# Antibody Fv variants against a KTSC domain-containing protein

The target was a KTSC domain-containing protein from Alphaproteobacteria.

Target sequence: MPSTVIRFFRYDAEKRELLVLFVTGRRYIYEDVPPDVAEAFGNAFSKGQFFNHEIRDRYRSRELKQLA

Starting Fv, numbered sequentially along each chain: VH: EVQLVQSGAEVKKPGESLKISCKGSGYNFATSNIGWVRQMPGKGLEWMGIINPYNSEIRYSPSFQGQVTISADKSITTAYLQWSSLKASDTAMYYCARFVFTGGYSIDHWGQGTLVTVSS VL: DIVMTQTPLSSPVTLGQPASISCRSSQSLLNNNGVTALYWLQQRPGQPPRLLIYEVSNRASGVPDRFSGSGAGTDFTLKISRVEAEDVGVYYCMQSLNFQFTFGGGTKVEIK

A model of the two together, with the target as the first chain:
């Protein structure tokens, strides 16, 4: 299982995409994330717990590899 | 328009209980945190605690842990601050405020305040 | 606890002149998102506080451009380039690291 300790995140409201950087250095884009879910994630006291419960297996994702 | 409307002023005696309210409107109440700030007469601002209505998690300032109870009811978009036994030193203005994540945590809207007066 | 120290305690200012308020934190306010969690609030007489500046230098919606924030590390400044009568009140800095919020002691701006 990937680590749930989150280093930072960014949400693109126009694309509805949530970028998550884990402390392992891996980066994922979660697709079709509603704005309300992204807002609740930002306001969560424990980002890792929120991610595991509300995001990890609820949205399609793709891993970002380092490019440029 | 985001609004936080607090319950009216209270005059109480030491030992009495009290629950004051903060009703939010104009935004998604469930996804923004609500906190409480005390201002004693002629003094500065003190953070008391914050609740996340999404999952009912609460964080208290160490100075207020065990002194007050913070709660929220999402169905009526209302947060509460509650004392089981008031003291004269609880005389103050109490503000609710909306805490939002912008990269850090900001306070972007404030209620009008609830004056609580506790005297024998 | 992160201590926030404001100076001066009182700033009497001639109408139309600048005002400058200093805030010093007991430690860095840089968070894990690369954001410095320093905020400025205004409290006009008899009113609740309102947000002026978020994250060091960003003006909140509806805040006039005569207000500006700056700083880095542990030293931060709020400036009012040309004080108007409506700017009378108490100004607070605030930090928000780790869901532990602390305020400076406040600076009273008044017209002399």
């Amino acid at each position: 299982m990937p680590s749930t300790v989150i280093r930072f995140f960014r949400y693109d409201a126009e694309k509805r995409e949530l970028l998550v950087l884990f402390v392992t250095g891996r980066r994922y884009i979660y697709e079709d994330v509603p704005p309300d879910v992204a807002e609740a994630f930002g306001n969560a006291f424990s980002k890792g717990q929120f991610f595991n419960h509300e995001i990890r297996d609820r949205y399609r994702s793709r891993e970002l590899k380092q490019l440029a | 328009e985001v609004q936080l409307v607090q319950s009216g002023a209270e005059v109480k005696k030491p030992g009495e209980s009290l629950k004051i309210s903060c009703k939010g409107s104009g935004y998604n109440f469930a996804t923004s945190n609500i906190g409480w700030v005390r201002q004693m007469p002629g003094k500065g601002l003190e953070w008391m605690g914050i609740i996340n209505p999404y999952n009912s998690e609460i964080r208290y300032s160490p100075s207020f842990q065990g002194q007050v109870t913070i709660s929220a009811d999402k169905s009526i978009t209302t947060a509460y601050l509650q004392w089981s036994s008031l003291k004269a030193s609880d005389t103050a203005m109490y503000y609710c405020a909306r805490f939002v994540f912008t990269g850090g945590y900001s306070i972007d809207h404030w209620g009008q305040g609830t004056l609580v007066t506790v005297s024998s | 606890d992160i201590v926030m120290t404001q100076t001066p305690l009182s700033s009497p200012v001639t109408l139309g002149q600048p005002a400058s308020i200093s805030c010093r934190s007991s430690q860095s306010l840089l968070n894990n998102n690369g954001v410095t969690a320093l905020y400025w609030l205004q409290q006009r007489p008899g009113q609740p506080p309102r947000l002026l500046i978020y994250e060091v230098s960003n003006r909140a919606s509806g805040v006039p451009d005569r207000f500006s924030g700056s700083g880095a590390g542990t030293d931060f400044t709020l400036k009012i380039s040309r004080v108007e009568a409506e700017d009378v009140g108490v100004y607070y800095c605030m930090q928000s690291l780790n869901f532990q919020f602390t305020f400076g002691g406040g600076t009273k701006v008044e017209i002399k």

All structures and binding effects described here were predicted by computation, and none was measured.

## Light N33F

Light N33F, in CDR-L1, came out ahead of the starting design in the prediction. The asparagine had only grazed target strand residues R7, F8 and F9, whereas the phenylalanine lay against all three and reached target K47. A large ring probably suited this patch of aromatic residues and long aliphatic stems. This candidate became the incumbent.

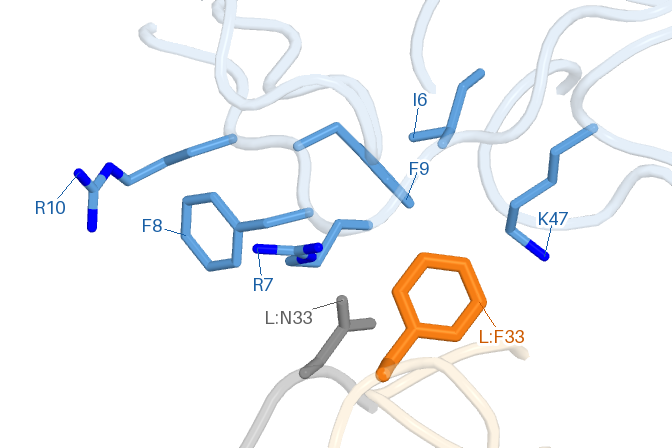
Light N33F beside target I6, R7, F8, F9, R10 and K47, with the old side chain gray, the new one orange and target residues blue. Only one of the repeated predictions is pictured each time, with dashes for its possible hydrogen bonds; the discussion ignores those that don't recur across predictions.

## Heavy T31Y / light F99H

Predicted affinity was far lower with heavy T31Y / light F99H, and the pair was dropped. In the incumbent, heavy T31 of CDR-H1 sat against target helix residues D36, E39 and A40 and hydrogen-bonded to E39, while light F99 of CDR-L3 touched target F45. Neither replacement could be placed reliably. Tyrosine may have been too bulky for the helix face, but the two effects could not be separated.

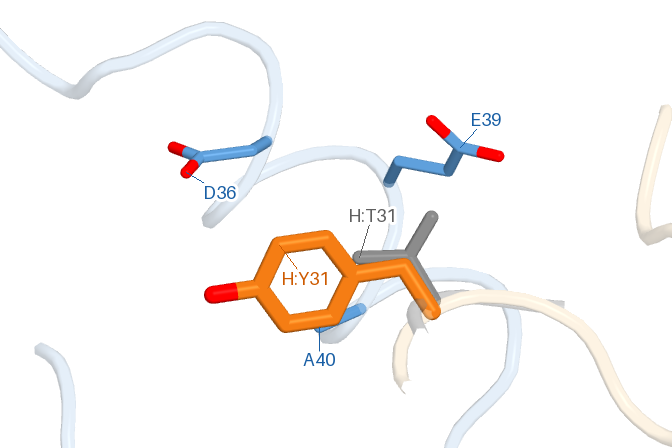
Heavy T31Y with target D36, E39 and A40.

## Heavy F101N

Heavy F101N, in CDR-H3, came out behind the incumbent in the prediction. The phenylalanine had contacted target F9, G42 and K47. Asparagine kept the main-chain hydrogen bond to target N43 and added a bond to the backbone of target G42, but no longer reached F9 or K47. The new polar contact apparently could not make up for the ring.

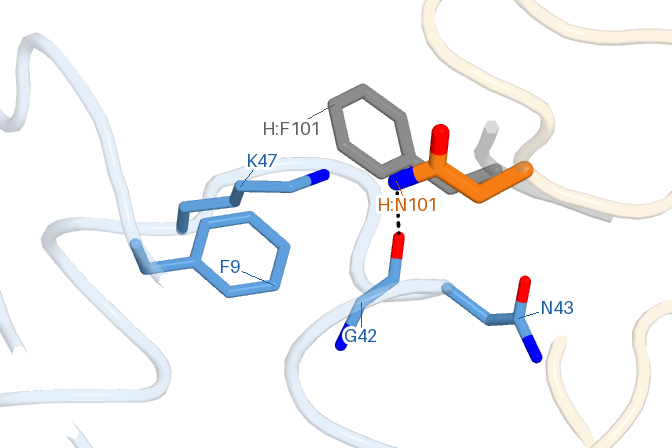
Heavy F101N among target F9, G42, N43 and K47.

## Light F99N

Light F99N left predicted affinity about the same, so the incumbent stayed. Asparagine still touched target F45 and also hydrogen-bonded to its backbone, suggesting that an aromatic ring was optional here. The bond from heavy S32 to target E39 disappeared without an evident net cost.

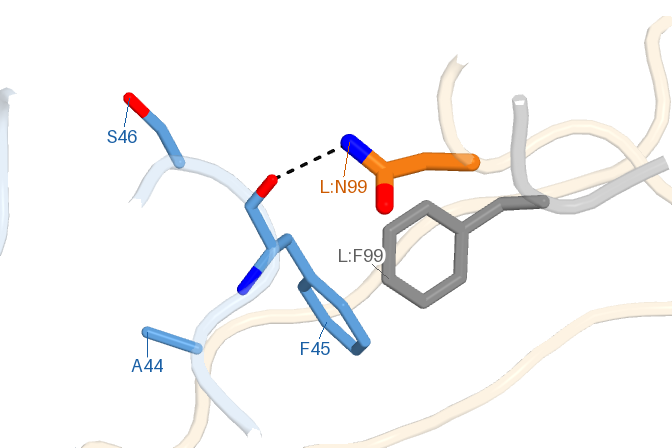
Light F99N next to target A44, F45 and S46.

## Heavy Y105A

Heavy Y105A, in CDR-H3, finished roughly level with the incumbent in the prediction and was not kept. The tyrosine had rested against target N43 and hydrogen-bonded to target K47 and the backbone of target A44. Alanine made no lasting contact at all. Those interactions seem to have been worth little overall, perhaps because burying a hydroxyl means giving up its bonds to water.

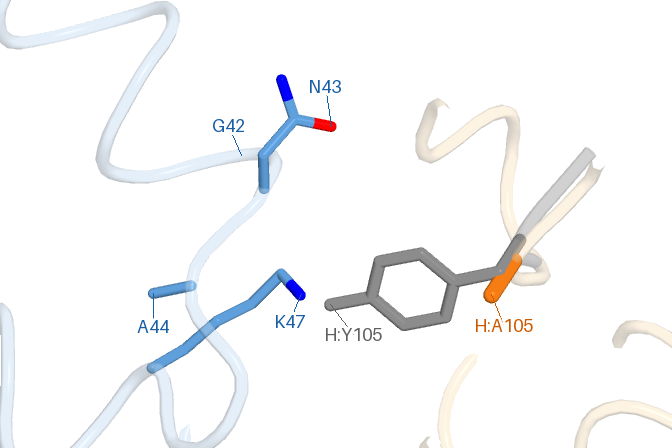
Heavy Y105A with target G42, N43, A44 and K47.

## Heavy N28P

The modelled interface deteriorated sharply with heavy N28P. Direct contacts explained little, since asparagine only brushed target D36 and E39, and proline only D36. Nearby, however, heavy T31 lost contact with target A40, and heavy S32 lost its bond to target E39. Proline restricts the backbone and lacks an amide hydrogen, so it may have distorted CDR-H1.

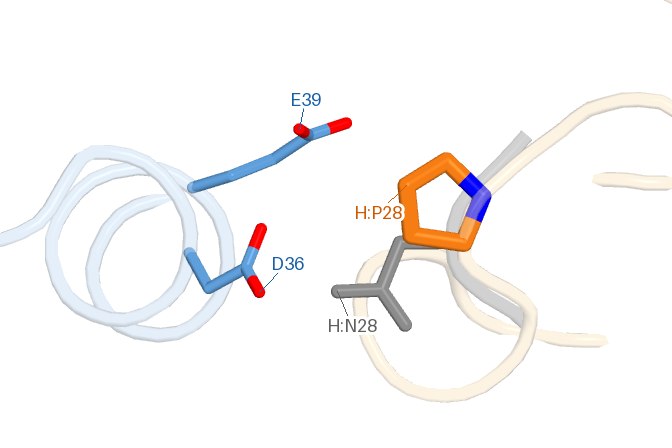
Heavy N28P near target D36 and E39.

## Heavy F101L

Heavy F101L was expected to reduce affinity greatly. Leucine retained contact with target G42 but lost target F9 and K47, along with the main-chain bond to target N43. Light F33 also slipped off target F8. Hydrophobicity alone was apparently insufficient where a flat ring had spanned the site, and the incumbent kept its phenylalanine.

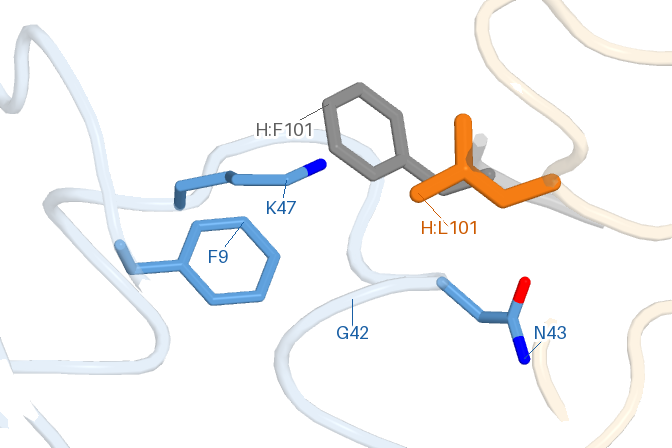
Heavy F101L with target F9, G42, N43 and K47.

## Heavy T31M / light F99V

The candidate carrying heavy T31M / light F99V fell behind in the prediction. Methionine still covered target D36, E39 and A40 but could not reproduce the threonine's hydrogen bond to E39. Valine stayed in touch with target F45. The missing hydroxyl was a plausible cause, although neither mutation was tried alone.

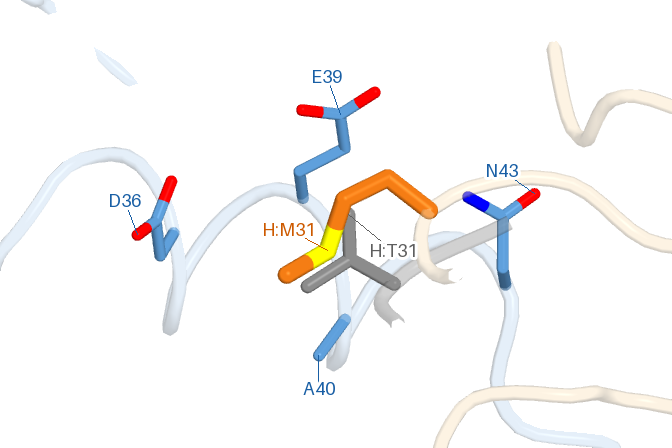
Heavy T31M beside target D36, E39, A40 and N43.

## Heavy I50L

Heavy I50L, in CDR-H2, made no appreciable difference to predicted affinity and was not adopted. Both isomers leaned on target F45, so the position of the side-chain branch appeared to matter little.

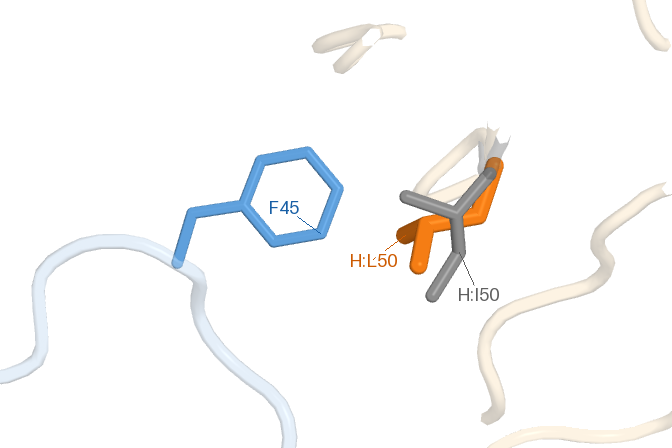
Heavy I50L with target F45.

## Heavy Y105F

Heavy Y105F was expected to enhance affinity, and it joined light N33F in the incumbent. Phenylalanine preserved the contact with target N43 while giving up the hydrogen bonds to target A44 and K47. One reading also fits the neutral alanine result: the ring helped, the hydroxyl cost more to bury than its bonds repaid, and removing both roughly cancelled out.

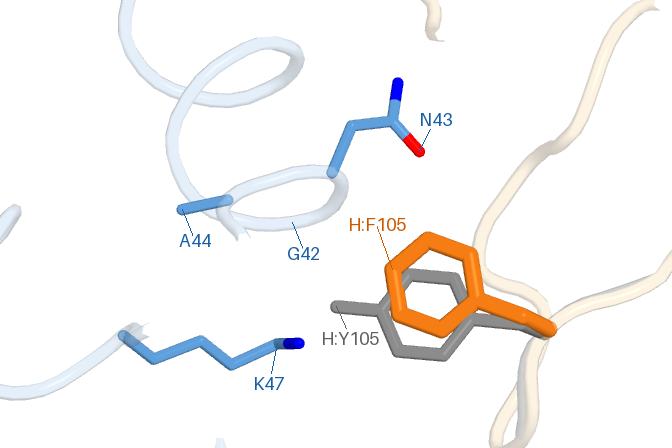
Heavy Y105F among target G42, N43, A44 and K47.

## Heavy F101T

With heavy F101T, predicted affinity fell far below that of the new incumbent. Threonine held on to target G42 and the main-chain bond to target N43 but lost target F9 and K47. Asparagine and leucine had lost the same contacts, which pointed to the reach of the ring as the important feature.

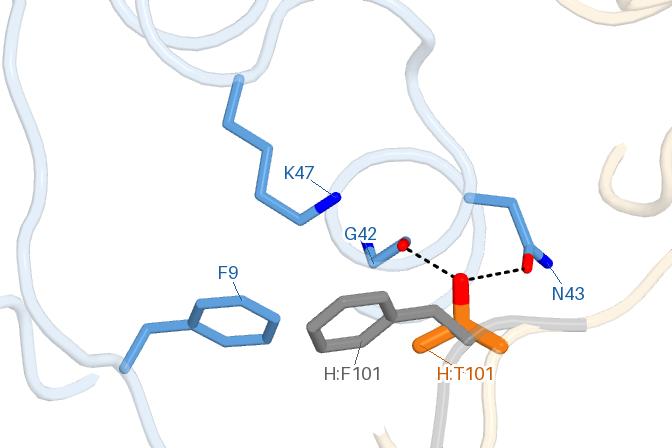
Heavy F101T beside target F9, G42, N43 and K47.

## Heavy P53I / light F99I

The modelled interface improved with heavy P53I / light F99I, and both mutations entered the incumbent. Light I99 met target F45, as the phenylalanine had. Heavy position 53 made no persistent target contact as either residue, but its neighbour, heavy N52, gained a hydrogen bond to the backbone of target N43. Replacing proline may have let CDR-H2 settle, or isoleucine may have fitted target F45 better. Neither mutation could be credited individually.

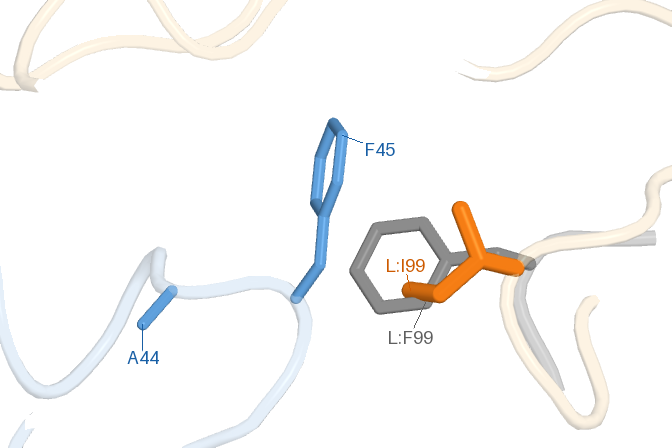
Light F99I next to target A44 and F45.

## Heavy F101Y

Heavy F101Y was essentially tied with the incumbent in the prediction and was not carried forward. Tyrosine reproduced the contacts with target F9, G42 and K47, as well as the main-chain bond to target N43. This supported the idea that the site needed an aromatic ring, with the hydroxyl merely tolerated.

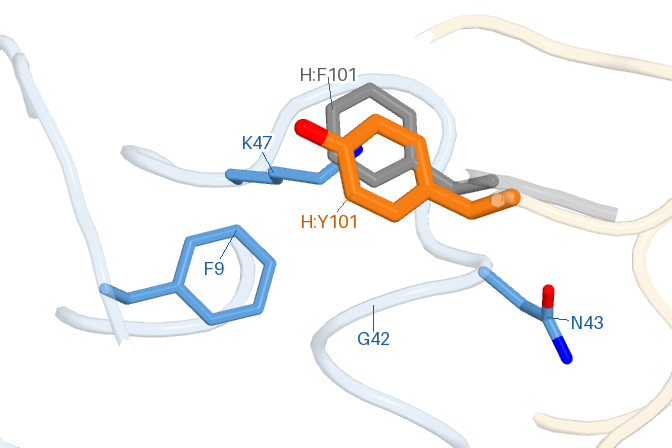
Heavy F101Y with target F9, G42, N43 and K47.

## Heavy E57D

Predicted affinity hardly moved with heavy E57D, in CDR-H2, and the incumbent stood. Aspartate kept both the negative charge and the contact with target F45, so the extra methylene of glutamate seemed dispensable.

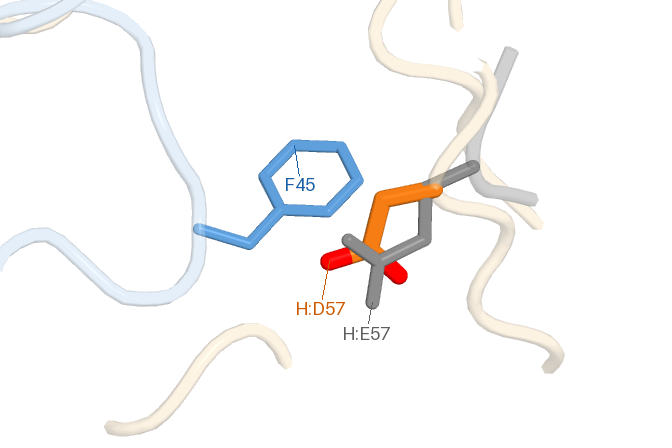
Heavy E57D beside target F45.

## Heavy I50V

Heavy I50V came out about even in the prediction, and isoleucine was retained. The smaller valine still reached target F45. Together with the leucine result, this suggested some freedom among branched aliphatic side chains here.

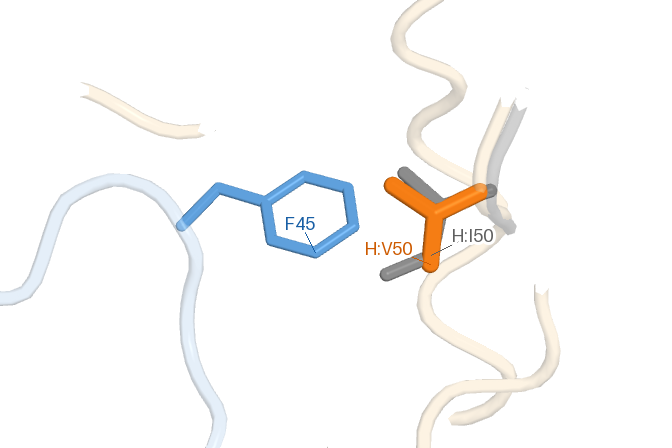
Heavy I50V next to target F45.

## Heavy T31R

Heavy T31R lowered predicted affinity and was set aside. Arginine still touched target D36 and E39 and formed a hydrogen bond to the D36 backbone, but it lost the contact with target A40 and the bond to E39. A positive charge beside two acidic residues can look attractive, yet the close fit of a short hydroxyl-bearing side chain probably mattered more.

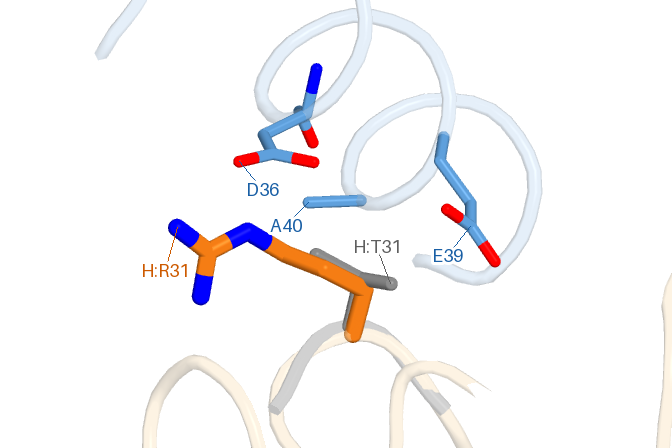
Heavy T31R with target D36, E39 and A40.

## The final design

The best design combined heavy P53I / heavy Y105F / light N33F / light F99I. It came out far ahead of the start in the prediction, and its interface was modelled with confidence.

Final Fv: VH: EVQLVQSGAEVKKPGESLKISCKGSGYNFATSNIGWVRQMPGKGLEWMGIINIYNSEIRYSPSFQGQVTISADKSITTAYLQWSSLKASDTAMYYCARFVFTGGFSIDHWGQGTLVTVSS VL: DIVMTQTPLSSPVTLGQPASISCRSSQSLLNNFGVTALYWLQQRPGQPPRLLIYEVSNRASGVPDRFSGSGAGTDFTLKISRVEAEDVGVYYCMQSLNIQFTFGGGTKVEIK

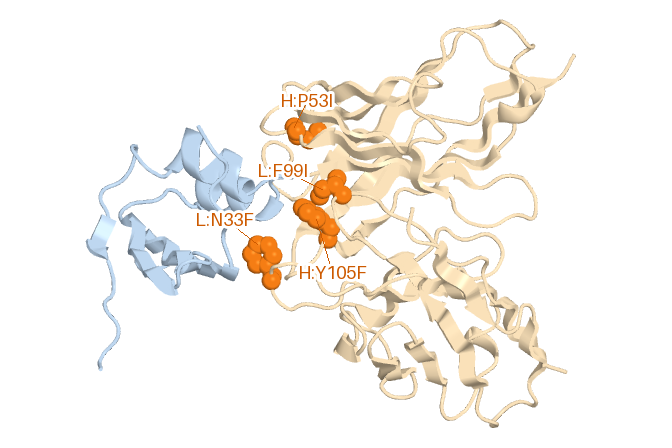
The whole final complex, with the target pale blue, the binder pale orange and the side chains that differ from the start as orange spheres.

## What this target wants from a binder

The predictions favored aromatic rings near target F9 and K47. Phenylalanine at light 33 covered target I6 through F9 and K47, while heavy 101 did best with phenylalanine or tyrosine. At heavy 105, phenylalanine against target N43 was preferred to a hydrogen-bonding tyrosine.

On the helical face, the predictions favored a small threonine at heavy 31, bonded to target E39. Heavy Y54 lay against target A40, F50 and E54, and heavy N33 and N52 bonded to the backbone of target N43, although these three binder positions were never varied.

The surroundings of target F45, formed by heavy 50, 52, 57 and 59 and light 99, were more forgiving where tested singly. Branched aliphatic residues served at heavy 50, either acid at heavy 57, and phenylalanine or asparagine at light 99. Isoleucine at light 99 was favored in combination with heavy P53I.

The changes to avoid, judging by predicted affinity, were non-aromatic residues at heavy 101, proline at heavy 28, and arginine or probably any other large side chain at heavy 31.